# Side-chain substitutions in a nanobody against mouse MAdCAM-1

A surface made of β-strands and short loops poses a mixed chemical problem. Its exposed backbone groups need hydrogen-bond partners once water is displaced, while the nonpolar side chains between them need a close fit. The site considered here was such a surface, on an Ig-like domain of mouse mucosal addressin cell adhesion molecule 1 (MAdCAM-1). All structures and binding effects below were computed, not measured.

Target sequence: QSFQVNPPESEVAVAMGTSLQITCSMSCDEGVARVHWRGLDTSLGSVQTLPGSSILSVRGMLSDTGTPVCVGSCGSRSFQHSVKILVY

Starting nanobody: ELQLVESGGGLVQAGGSLTVSCAASGRTESINQMGWSRQAPGKERELVAGISNGGSTLYADTVKGRFTISRDNAKNTLYLQMNSLKPEDTAMYYCAAVRSVGGGLPEAYWGQGTQVTVSG

Predicted complex (target, then binder):
């Protein structure tokens, strides 16, 4: 199995008034991967969840600074990726 | 490139049944899992059901017991049988797949969706 975040950086800057998508994907040999984002403020952006992936759409607004975490799990294994969002 | 095309959506009365289908074509080798997500007006796209190559399944709590996901490997076709439909099941239904190709990095694919509308 494998786990990927795109873009892969653990810290990203988003100019005010612009947007960025962060896609988290997981392949799983043992079953169906669950992938989701957590640690979201209500103003951080929106999430679209698909089988084996989850897409965070970050919009550059004053309240969008935060550190959401993508979590992927399959069977007994779990992976995480934190992304620090800086709006400038 | 892997392409996913959904079909079978339509208008159904509450309590009714409908099957939606997803045809996969192109680079179908190395698909690890497939499934369905849905997006209702004004809501985020949410996972509905998934199925792995080995046949393991996963369902959202809101559809357990009513929806059944299945796959015909010979036809590269994914199905979602939806029974006991409710108005809150009204949504655009998207087929999705995750594929790993040499190097093991997963890539997600999805179709353009098929509309299911439940009246009542």
């Amino acid at each position: 199995q494998s786990f990927q975040v795109n873009p892969p950086e653990s810290e990203v800057a988003v100019a005010m008034g612009t947007s960025l998508q962060i896609t988290c994907s997981m392949s799983c040999d043992e079953g169906v991967a669950r992938v989701h984002w957590r640690g979201l403020d209500t103003s951080l952006g929106s999430v679209q969840t698909l089988p084996g992936s989850s897409i965070l759409s970050v919009r550059g607004m004053l309240s969008d600074t935060g550190t959401p975490v993508c979590v992927g799990s399959c069977g007994s294994r779990s992976f995480q990726h934190s992304v620090k969002i800086l709006v400038y | 490139e892997l392409q996913l095309v959904e079909s079978g959506g339509g208008l159904v009365q509450a309590g009714g049944s409908l099957t939606v289908s997803c045809a996969a074509s192109g680079r179908t080798e190395s698909i690890n899992q497939m499934g369905w997500s849905r997006q209702a007006p004004g809501k985020e796209r949410e996972l509905v059901a998934g199925i792995s190559n080995g046949g393991s399944t996963l369902y959202a709590d809101t559809v357990k017991g009513r929806f059944t996901i299945s796959r015909d490997n010979a036809k590269n076709t994914l199905y979602l049988q939806m029974n006991s439909l409710k108005p809150e099941d009204t949504a655009m239904y998207y087929c999705a797949a995750v594929r790993s190709v040499g190097g093991g990095l997963p890539e997600a694919y999805w179709g353009q969706g098929t509309q299911v509308t439940v009246s009542g």

Residues are numbered sequentially along each chain, without an antibody numbering scheme.

The starting nanobody used both its framework and its three binding loops, CDR1 to CDR3. Its framework residues Ser37, Glu44 and Arg45 hydrogen-bonded to the target backbone at Val47 and Thr49. CDR1 and CDR2 met the target loop around Val32, and CDR3 stretched from target Leu50 to Gln4.

## Trial 1: Ser56→Asn/Ala96→Val

Ser56→Asn/Ala96→Val was expected to leave the complex about as stable as before, and was not kept. In CDR2, Asn56 lay against target Glu30 and Gly31, where serine had only grazed the loop. In CDR3, Val96 kept alanine's contact with target Pro51 but lost Leu50. The binder shifted, trading some hydrogen bonds and packing for others, so gains and losses may have cancelled.

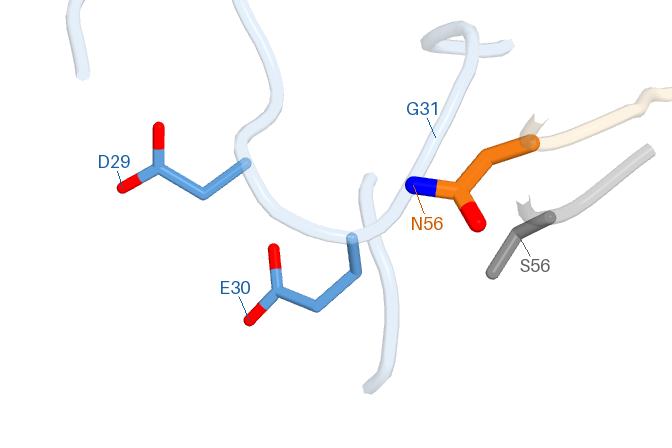
Ser56→Asn, with the old side chain in gray, the new one in orange, and target Asp29, Glu30 and Gly31 in blue. These views use one predicted model apiece and draw its polar contacts as dashes; some don't hold up in repeat predictions, and the text doesn't count them.

## Trial 2: Gln33→Thr/Ser100→Thr

In silico, the affinity of Gln33→Thr/Ser100→Thr declined sharply relative to the start. Gln33 in CDR1 had rested on target Val32 and Ala33 and hydrogen-bonded to the Ala33 backbone, while Ser100 in CDR3 had bonded to target Ser27. The variant had no reliable pose, and this pair alone could not show which threonine mattered.

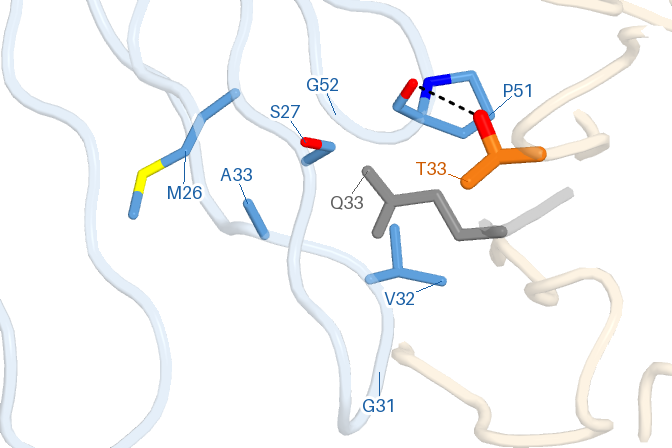
Gln33→Thr beside target Ser27, Val32 and Ala33.

## Trial 3: Gln33→Thr

Gln33→Thr alone, set against the start, was a far weaker predicted binder, again without a dependable pose. This substitution therefore sufficed for a large loss. Threonine can form hydrogen bonds, but it is short and branched near the backbone, and probably could not reach target Ala33 as glutamine had.

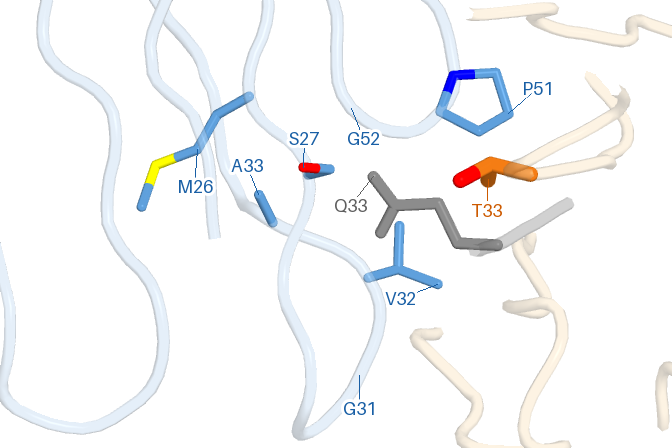
Gln33→Thr among target Val32, Ala33 and Pro51.

## Trial 4: Gly35→Arg/Leu105→Gln

Gly35→Arg/Leu105→Gln was expected to weaken the complex greatly, and its binding geometry was uncertain. Gly35 in CDR1 had just brushed target Pro51, and Leu105 in CDR3 had lain against target Gln4. Glycine has no side chain, so arginine may have lacked room, although losing the leucine could also have contributed.

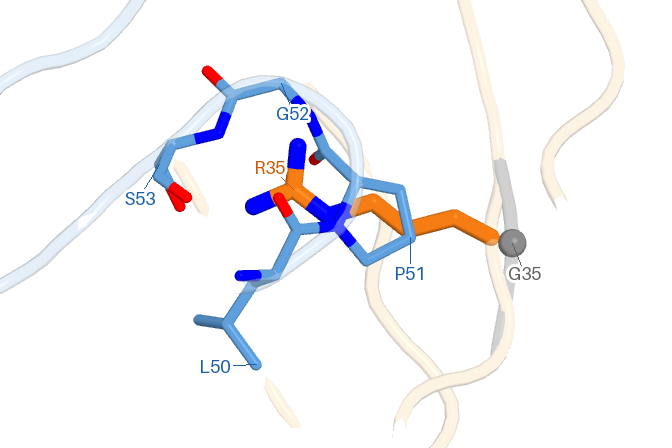
Gly35→Arg near target Leu50 and Pro51, with the variant laid onto the earlier pose.

## Trial 5: Val98→Ile

With Val98→Ile, computed affinity improved over the start, and the variant became the best design so far. Valine at this CDR3 position had touched target Gly52; isoleucine kept that contact and also reached Ser27. One extra carbon probably filled a little space while preserving the branched, nonpolar shape.

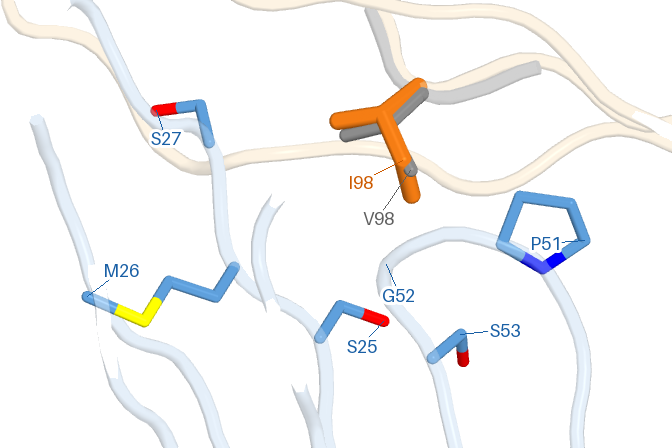
Val98→Ile near target Ser27 and Gly52.

## Trial 6: Ser100→Phe/Leu105→Pro

Set against the Ile98 design, Ser100→Phe/Leu105→Pro was a far stronger predicted binder, and both CDR3 substitutions were carried forward. Phe100 exchanged serine's hydrogen bond to target Ser27 for packing across Ser25, Met26 and Ser27. Pro105 met target Asn6, whereas leucine had met Gln4. Among other adjustments, binder Gln33 gained a hydrogen bond to the target Met26 backbone, and binder Asn32 lost its hold on target Ser27 and Cys28.

An aromatic ring can cover a broad stretch of chain, and proline can stiffen a loop, lowering the cost of ordering it. Either or both could explain the gain.

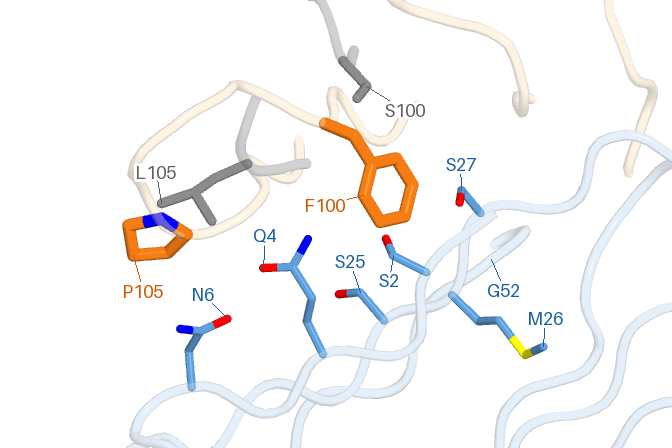
Ser100→Phe/Leu105→Pro near target Gln4, Asn6 and Ser25 to Ser27, with the earlier binder laid onto the variant's pose.

## Trial 7: Gly35→Lys/Ala108→Leu

Gly35→Lys/Ala108→Leu was predicted to destabilize the complex severely, and no clear pose emerged. Binder Gly35 had skimmed target Pro51, and Ala108 in CDR3 had skimmed target Leu50. Lysine, like arginine, may have forced bulk and charge into a tight nonpolar spot, but the leucine's share was unknown.

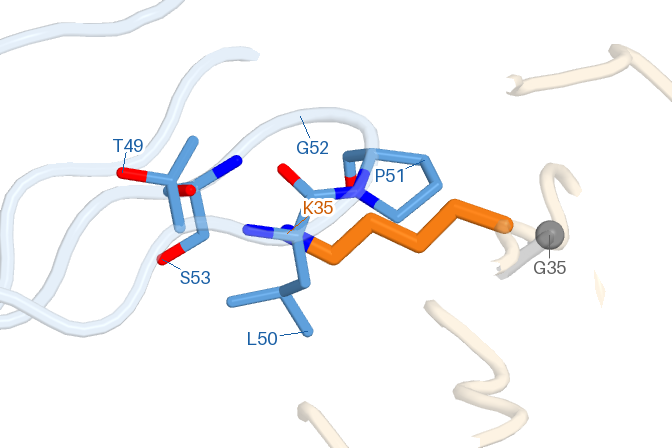
Gly35→Lys near target Leu50 and Pro51, with the variant overlaid on the earlier pose.

## Trial 8: Pro105→Gln/Pro106→Asn

The modelled affinity of Pro105→Gln/Pro106→Asn fell far below that of the best design so far. In CDR3, Pro105 had contacted target Asn6, and Pro106 had contacted target Gln4 and Ser25. The variant could not be placed reliably. Flexible amides might look suited to these polar partners, but the prolines' shape and rigidity probably mattered more.

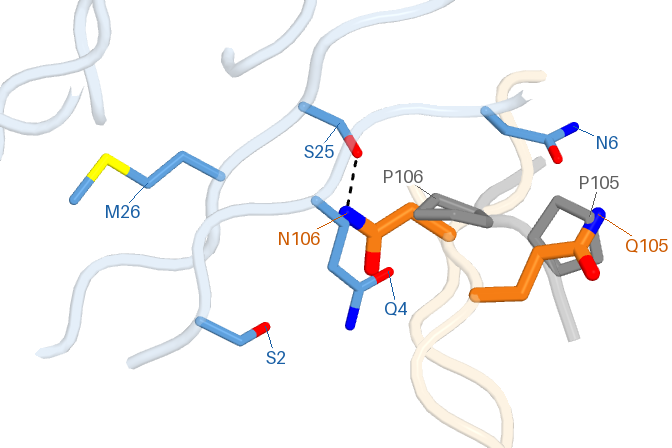
Pro105→Gln/Pro106→Asn beside target Gln4, Asn6 and Ser25.

## Trial 9: Ile98→Val/Pro105→Ser

Compared with the best design so far, Ile98→Val/Pro105→Ser was a much weaker predicted binder, with no settled pose. Binder Ile98 by now only grazed target Ser25 and Pro51 to Ser53, while Pro105 sat against target Asn6. The pair undid an earlier gain and removed a backbone constraint, and both may have been costly.

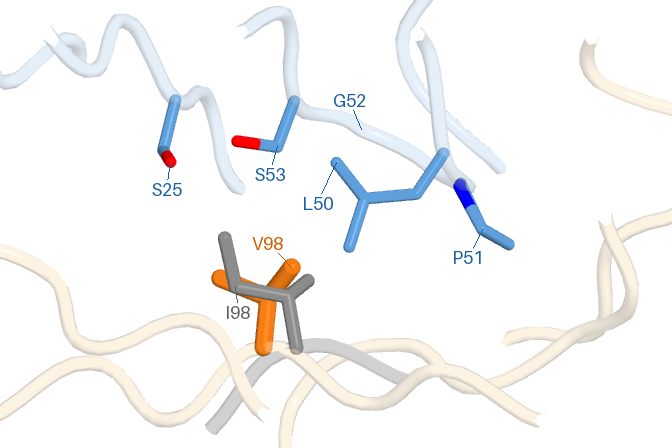
Ile98→Val near target Ser25, Pro51, Gly52 and Ser53.

## Trial 10: Gln33→Leu/Pro105→Asn

Gln33→Leu/Pro105→Asn was expected to weaken the complex greatly, and gave no trustworthy arrangement. Binder Gln33 had hydrogen-bonded to the target backbone at Met26 and Ala33, which a leucine side chain cannot do. Asparagine also removed the proline ring from beside target Asn6, so the loss had two plausible sources.

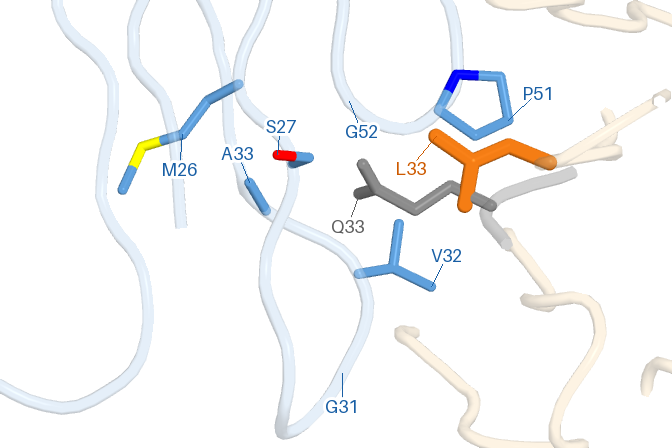
Gln33→Leu among target Met26, Val32, Ala33 and Pro51.

## Trial 11: Gly50→Asn/Tyr59→Asp

In silico, affinity dropped steeply with Gly50→Asn/Tyr59→Asp. Both CDR2 residues had made only light contact, Gly50 with target Val32 and Pro51, and Tyr59 with target Arg34. With the new pose unresolved, the contacts did not explain the result. Crowding at the former glycine or a disturbed nanobody fold was possible.

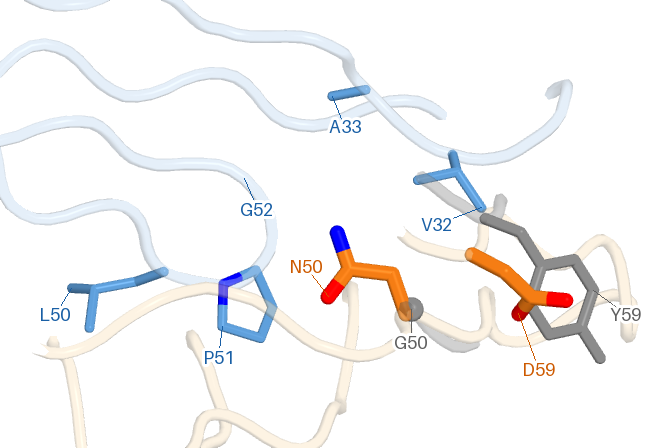
Gly50→Asn/Tyr59→Asp near target Val32, Ala33 and Pro51.

## Trial 12: Ala97→Phe

Ala97→Phe, set against the best design so far, was a far weaker predicted binder. Alanine at this CDR3 position had brushed target Leu50. Phenylalanine made no consistent target contact, although binder Ile98 now rested on Leu50. These small changes did not account for the loss; the ring may have disturbed the base of the loop.

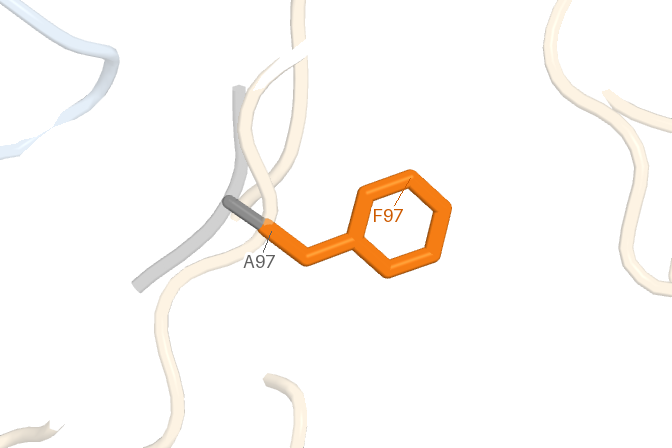
Ala97→Phe, with no target residue close enough to be drawn.

## Trial 13: Ser56→Gly/Phe100→Leu

Ser56→Gly/Phe100→Leu was predicted to loosen the complex drastically, leaving its geometry in doubt. Binder Ser56 had only skimmed target Glu30 to Val32, whereas Phe100 had covered target Ser25 to Ser27. Leucine is nonpolar but lacks a broad, flat face, which may have cost packing. Glycine could also have made CDR2 too mobile.

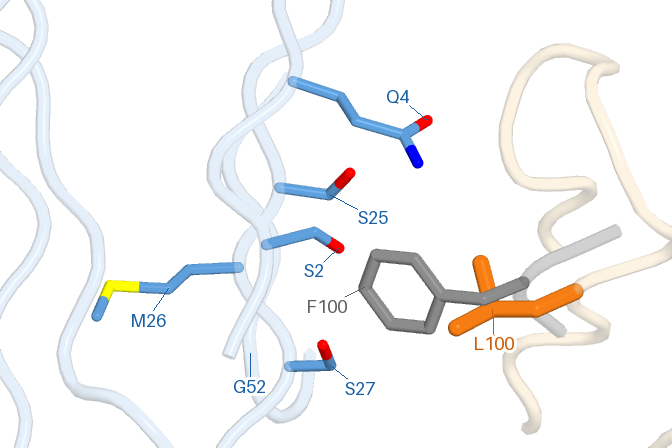
Phe100→Leu beside target Ser25, Met26 and Ser27.

## Trial 14: Leu58→Tyr/Ala97→Leu

The computed affinity of Leu58→Tyr/Ala97→Leu was on par with the best design so far, and the pair was not kept. Tyr58 in CDR2 lay against target Val32 and Arg34 as leucine had, and binder Leu97, like alanine, scarcely reached target Leu50. Framework Trp110 added contact with target Gln48. The larger side chains seemed to fit without finding new partners of their own.

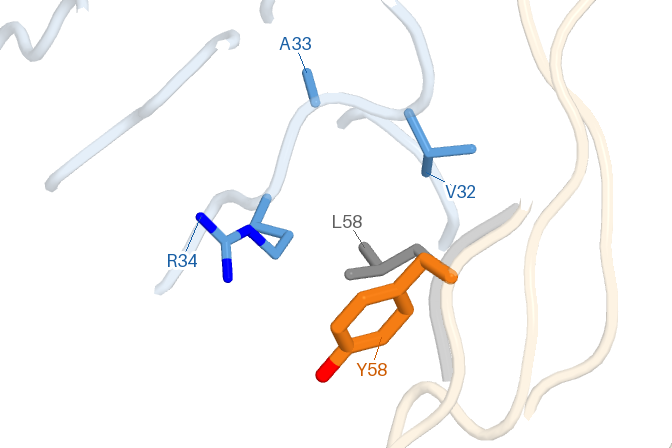
Leu58→Tyr beside target Val32, Ala33 and Arg34.

## Trial 15: Glu29→Ser/Ala108→Val

Glu29→Ser/Ala108→Val was a stronger predicted binder than the best design so far, and took its place. Neither residue at CDR1 position 29 held a steady target contact. In CDR3, Val108 settled against target Leu50, which alanine had hardly reached. Fuller burial of that leucine was a plausible cause, though removing the glutamate's charge may also have helped.

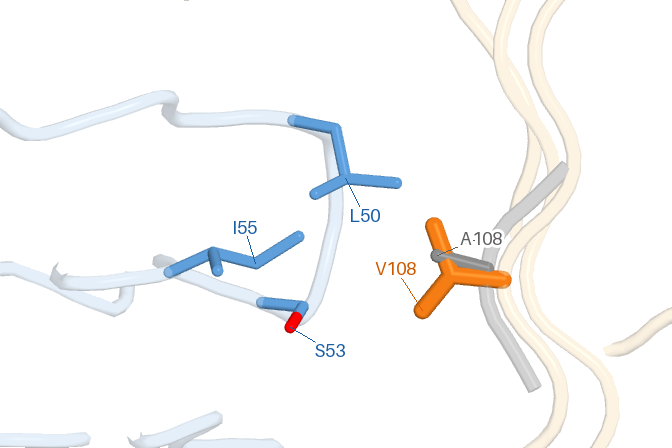
Ala108→Val near target Leu50, Ser53 and Ile55.

## Trial 16: Ala96→Phe

Ala96→Phe was expected to weaken the complex greatly, and yielded no reliable pose. Binder Ala96 already lay against target Leu50, so a ring probably overfilled the space. Valine had been tolerated here alongside Asn56, with a shifted pose, which suggested room for only modest growth.

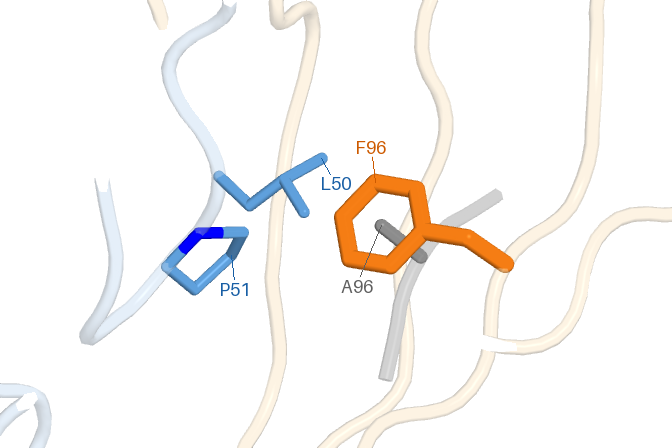
Ala96→Phe beside target Leu50 and Pro51.

## Trial 17: Ile51→Trp/Leu58→Trp

In silico, the affinity of Ile51→Trp/Leu58→Trp declined sharply relative to the best design so far, with no clear binding mode. In CDR2, Ile51 had grazed target Val32, and Leu58 had rested on target Val32 and Arg34. Tyrosine had fitted at position 58, but tryptophan's larger ring system may have been too much at either site.

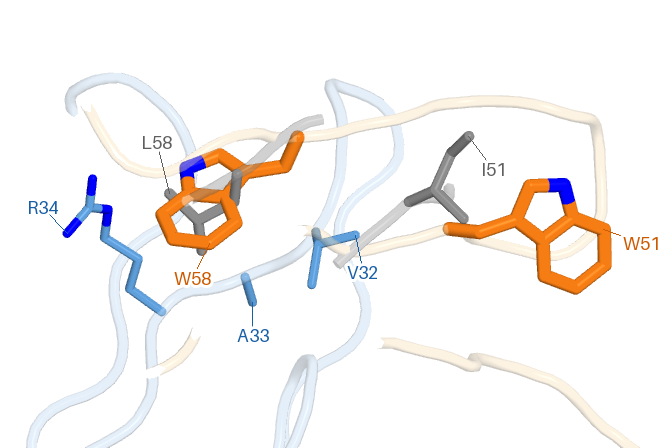
Ile51→Trp/Leu58→Trp near target Val32, Ala33 and Arg34.

## Trial 18: Gly35→Arg/Leu58→Phe

Set against the best design so far, Gly35→Arg/Leu58→Phe was a far weaker predicted binder and could not be positioned with certainty. Phenylalanine resembles the tyrosine tolerated earlier against target Val32 and Arg34. Suspicion therefore fell mainly on the arginine near target Pro51, although it was not tested alone.

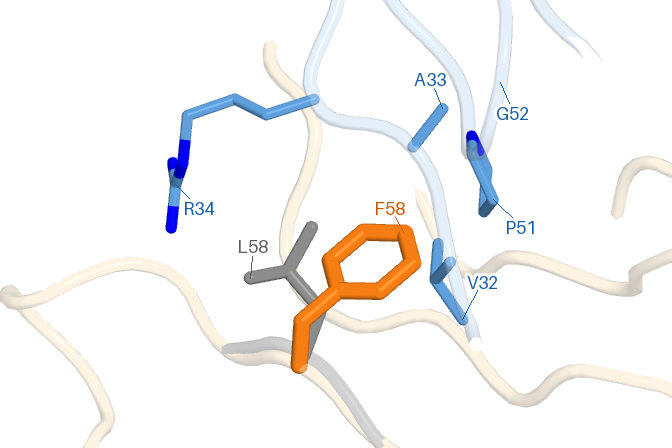
Leu58→Phe near target Val32 and Arg34, with the variant laid onto the earlier pose.

## Trial 19: Gly35→Ile/Ile51→Val

Gly35→Ile/Ile51→Val was expected to weaken the complex severely, and its pose was undetermined. Binder Gly35 and Ile51 had lightly touched target Pro51 and Val32, respectively. Isoleucine is uncharged, so bulk was the simplest explanation common to all the position 35 variants, though each carried a second substitution.

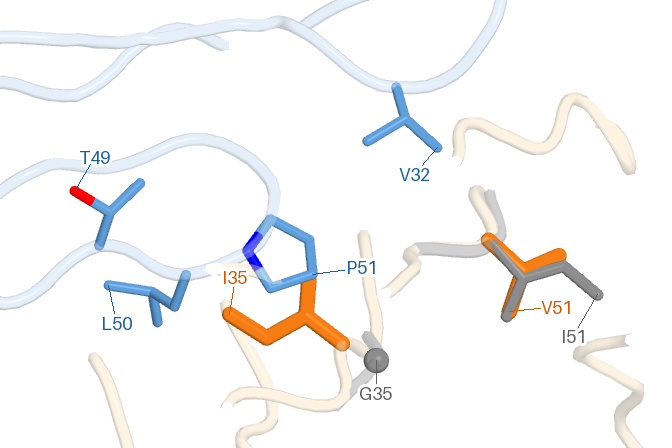
Gly35→Ile/Ile51→Val near target Val32, Leu50 and Pro51, with the variant overlaid on the earlier pose.

## The final design

The best design overall came from trial 15 and carried Glu29→Ser/Val98→Ile/Ser100→Phe/Leu105→Pro/Ala108→Val. It was predicted to bind far better than the start, through a confidently modelled interface.

Final nanobody: ELQLVESGGGLVQAGGSLTVSCAASGRTSSINQMGWSRQAPGKERELVAGISNGGSTLYADTVKGRFTISRDNAKNTLYLQMNSLKPEDTAMYYCAAIRFVGGGPPEVYWGQGTQVTVSG

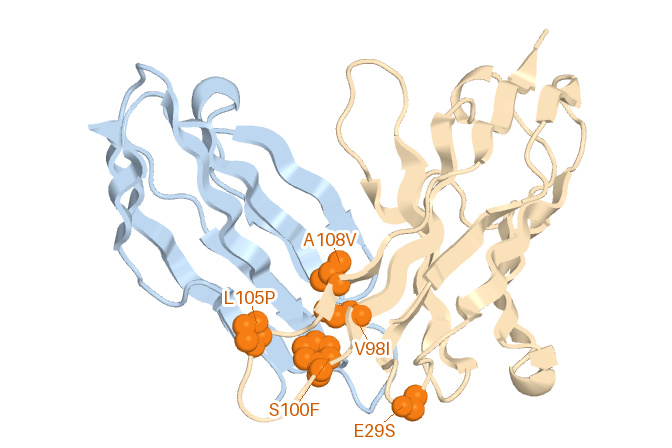
The final complex, with the target in pale blue, the binder in pale orange, and side chains that differ from the start as orange spheres.

## What this target wants from a binder

The predictions favored a binder that satisfied the target's exposed backbone. Binder position 33 called for glutamine, whose long amide side chain reached target Met26 and Ala33. Framework Ser37, Glu44 and Arg45 bonded to the target strand at Val47 and Thr49, although no alternatives were tried there.

They also favored closely sized nonpolar packing. Binder Leu47, Ala96, Val108 and Trp110 surrounded target Leu50, and leucine or tyrosine at binder position 58 covered target Val32 and Arg34. In CDR3, the preferred combination was isoleucine at 98, phenylalanine at 100 across target Ser25 to Ser27, and prolines at 105 and 106 beside target Asn6 and Gln4.

The clearest things to avoid, each tested alone, were threonine at binder position 33 and phenylalanine at 96 or 97. Paired substitutions also argued, less directly, against adding side chains at the binder's Gly35 or Gly50, replacing its Phe100 or CDR3 prolines, and crowding CDR2 with tryptophans. In these predictions, a residue that hardly touched the target was not necessarily free to change.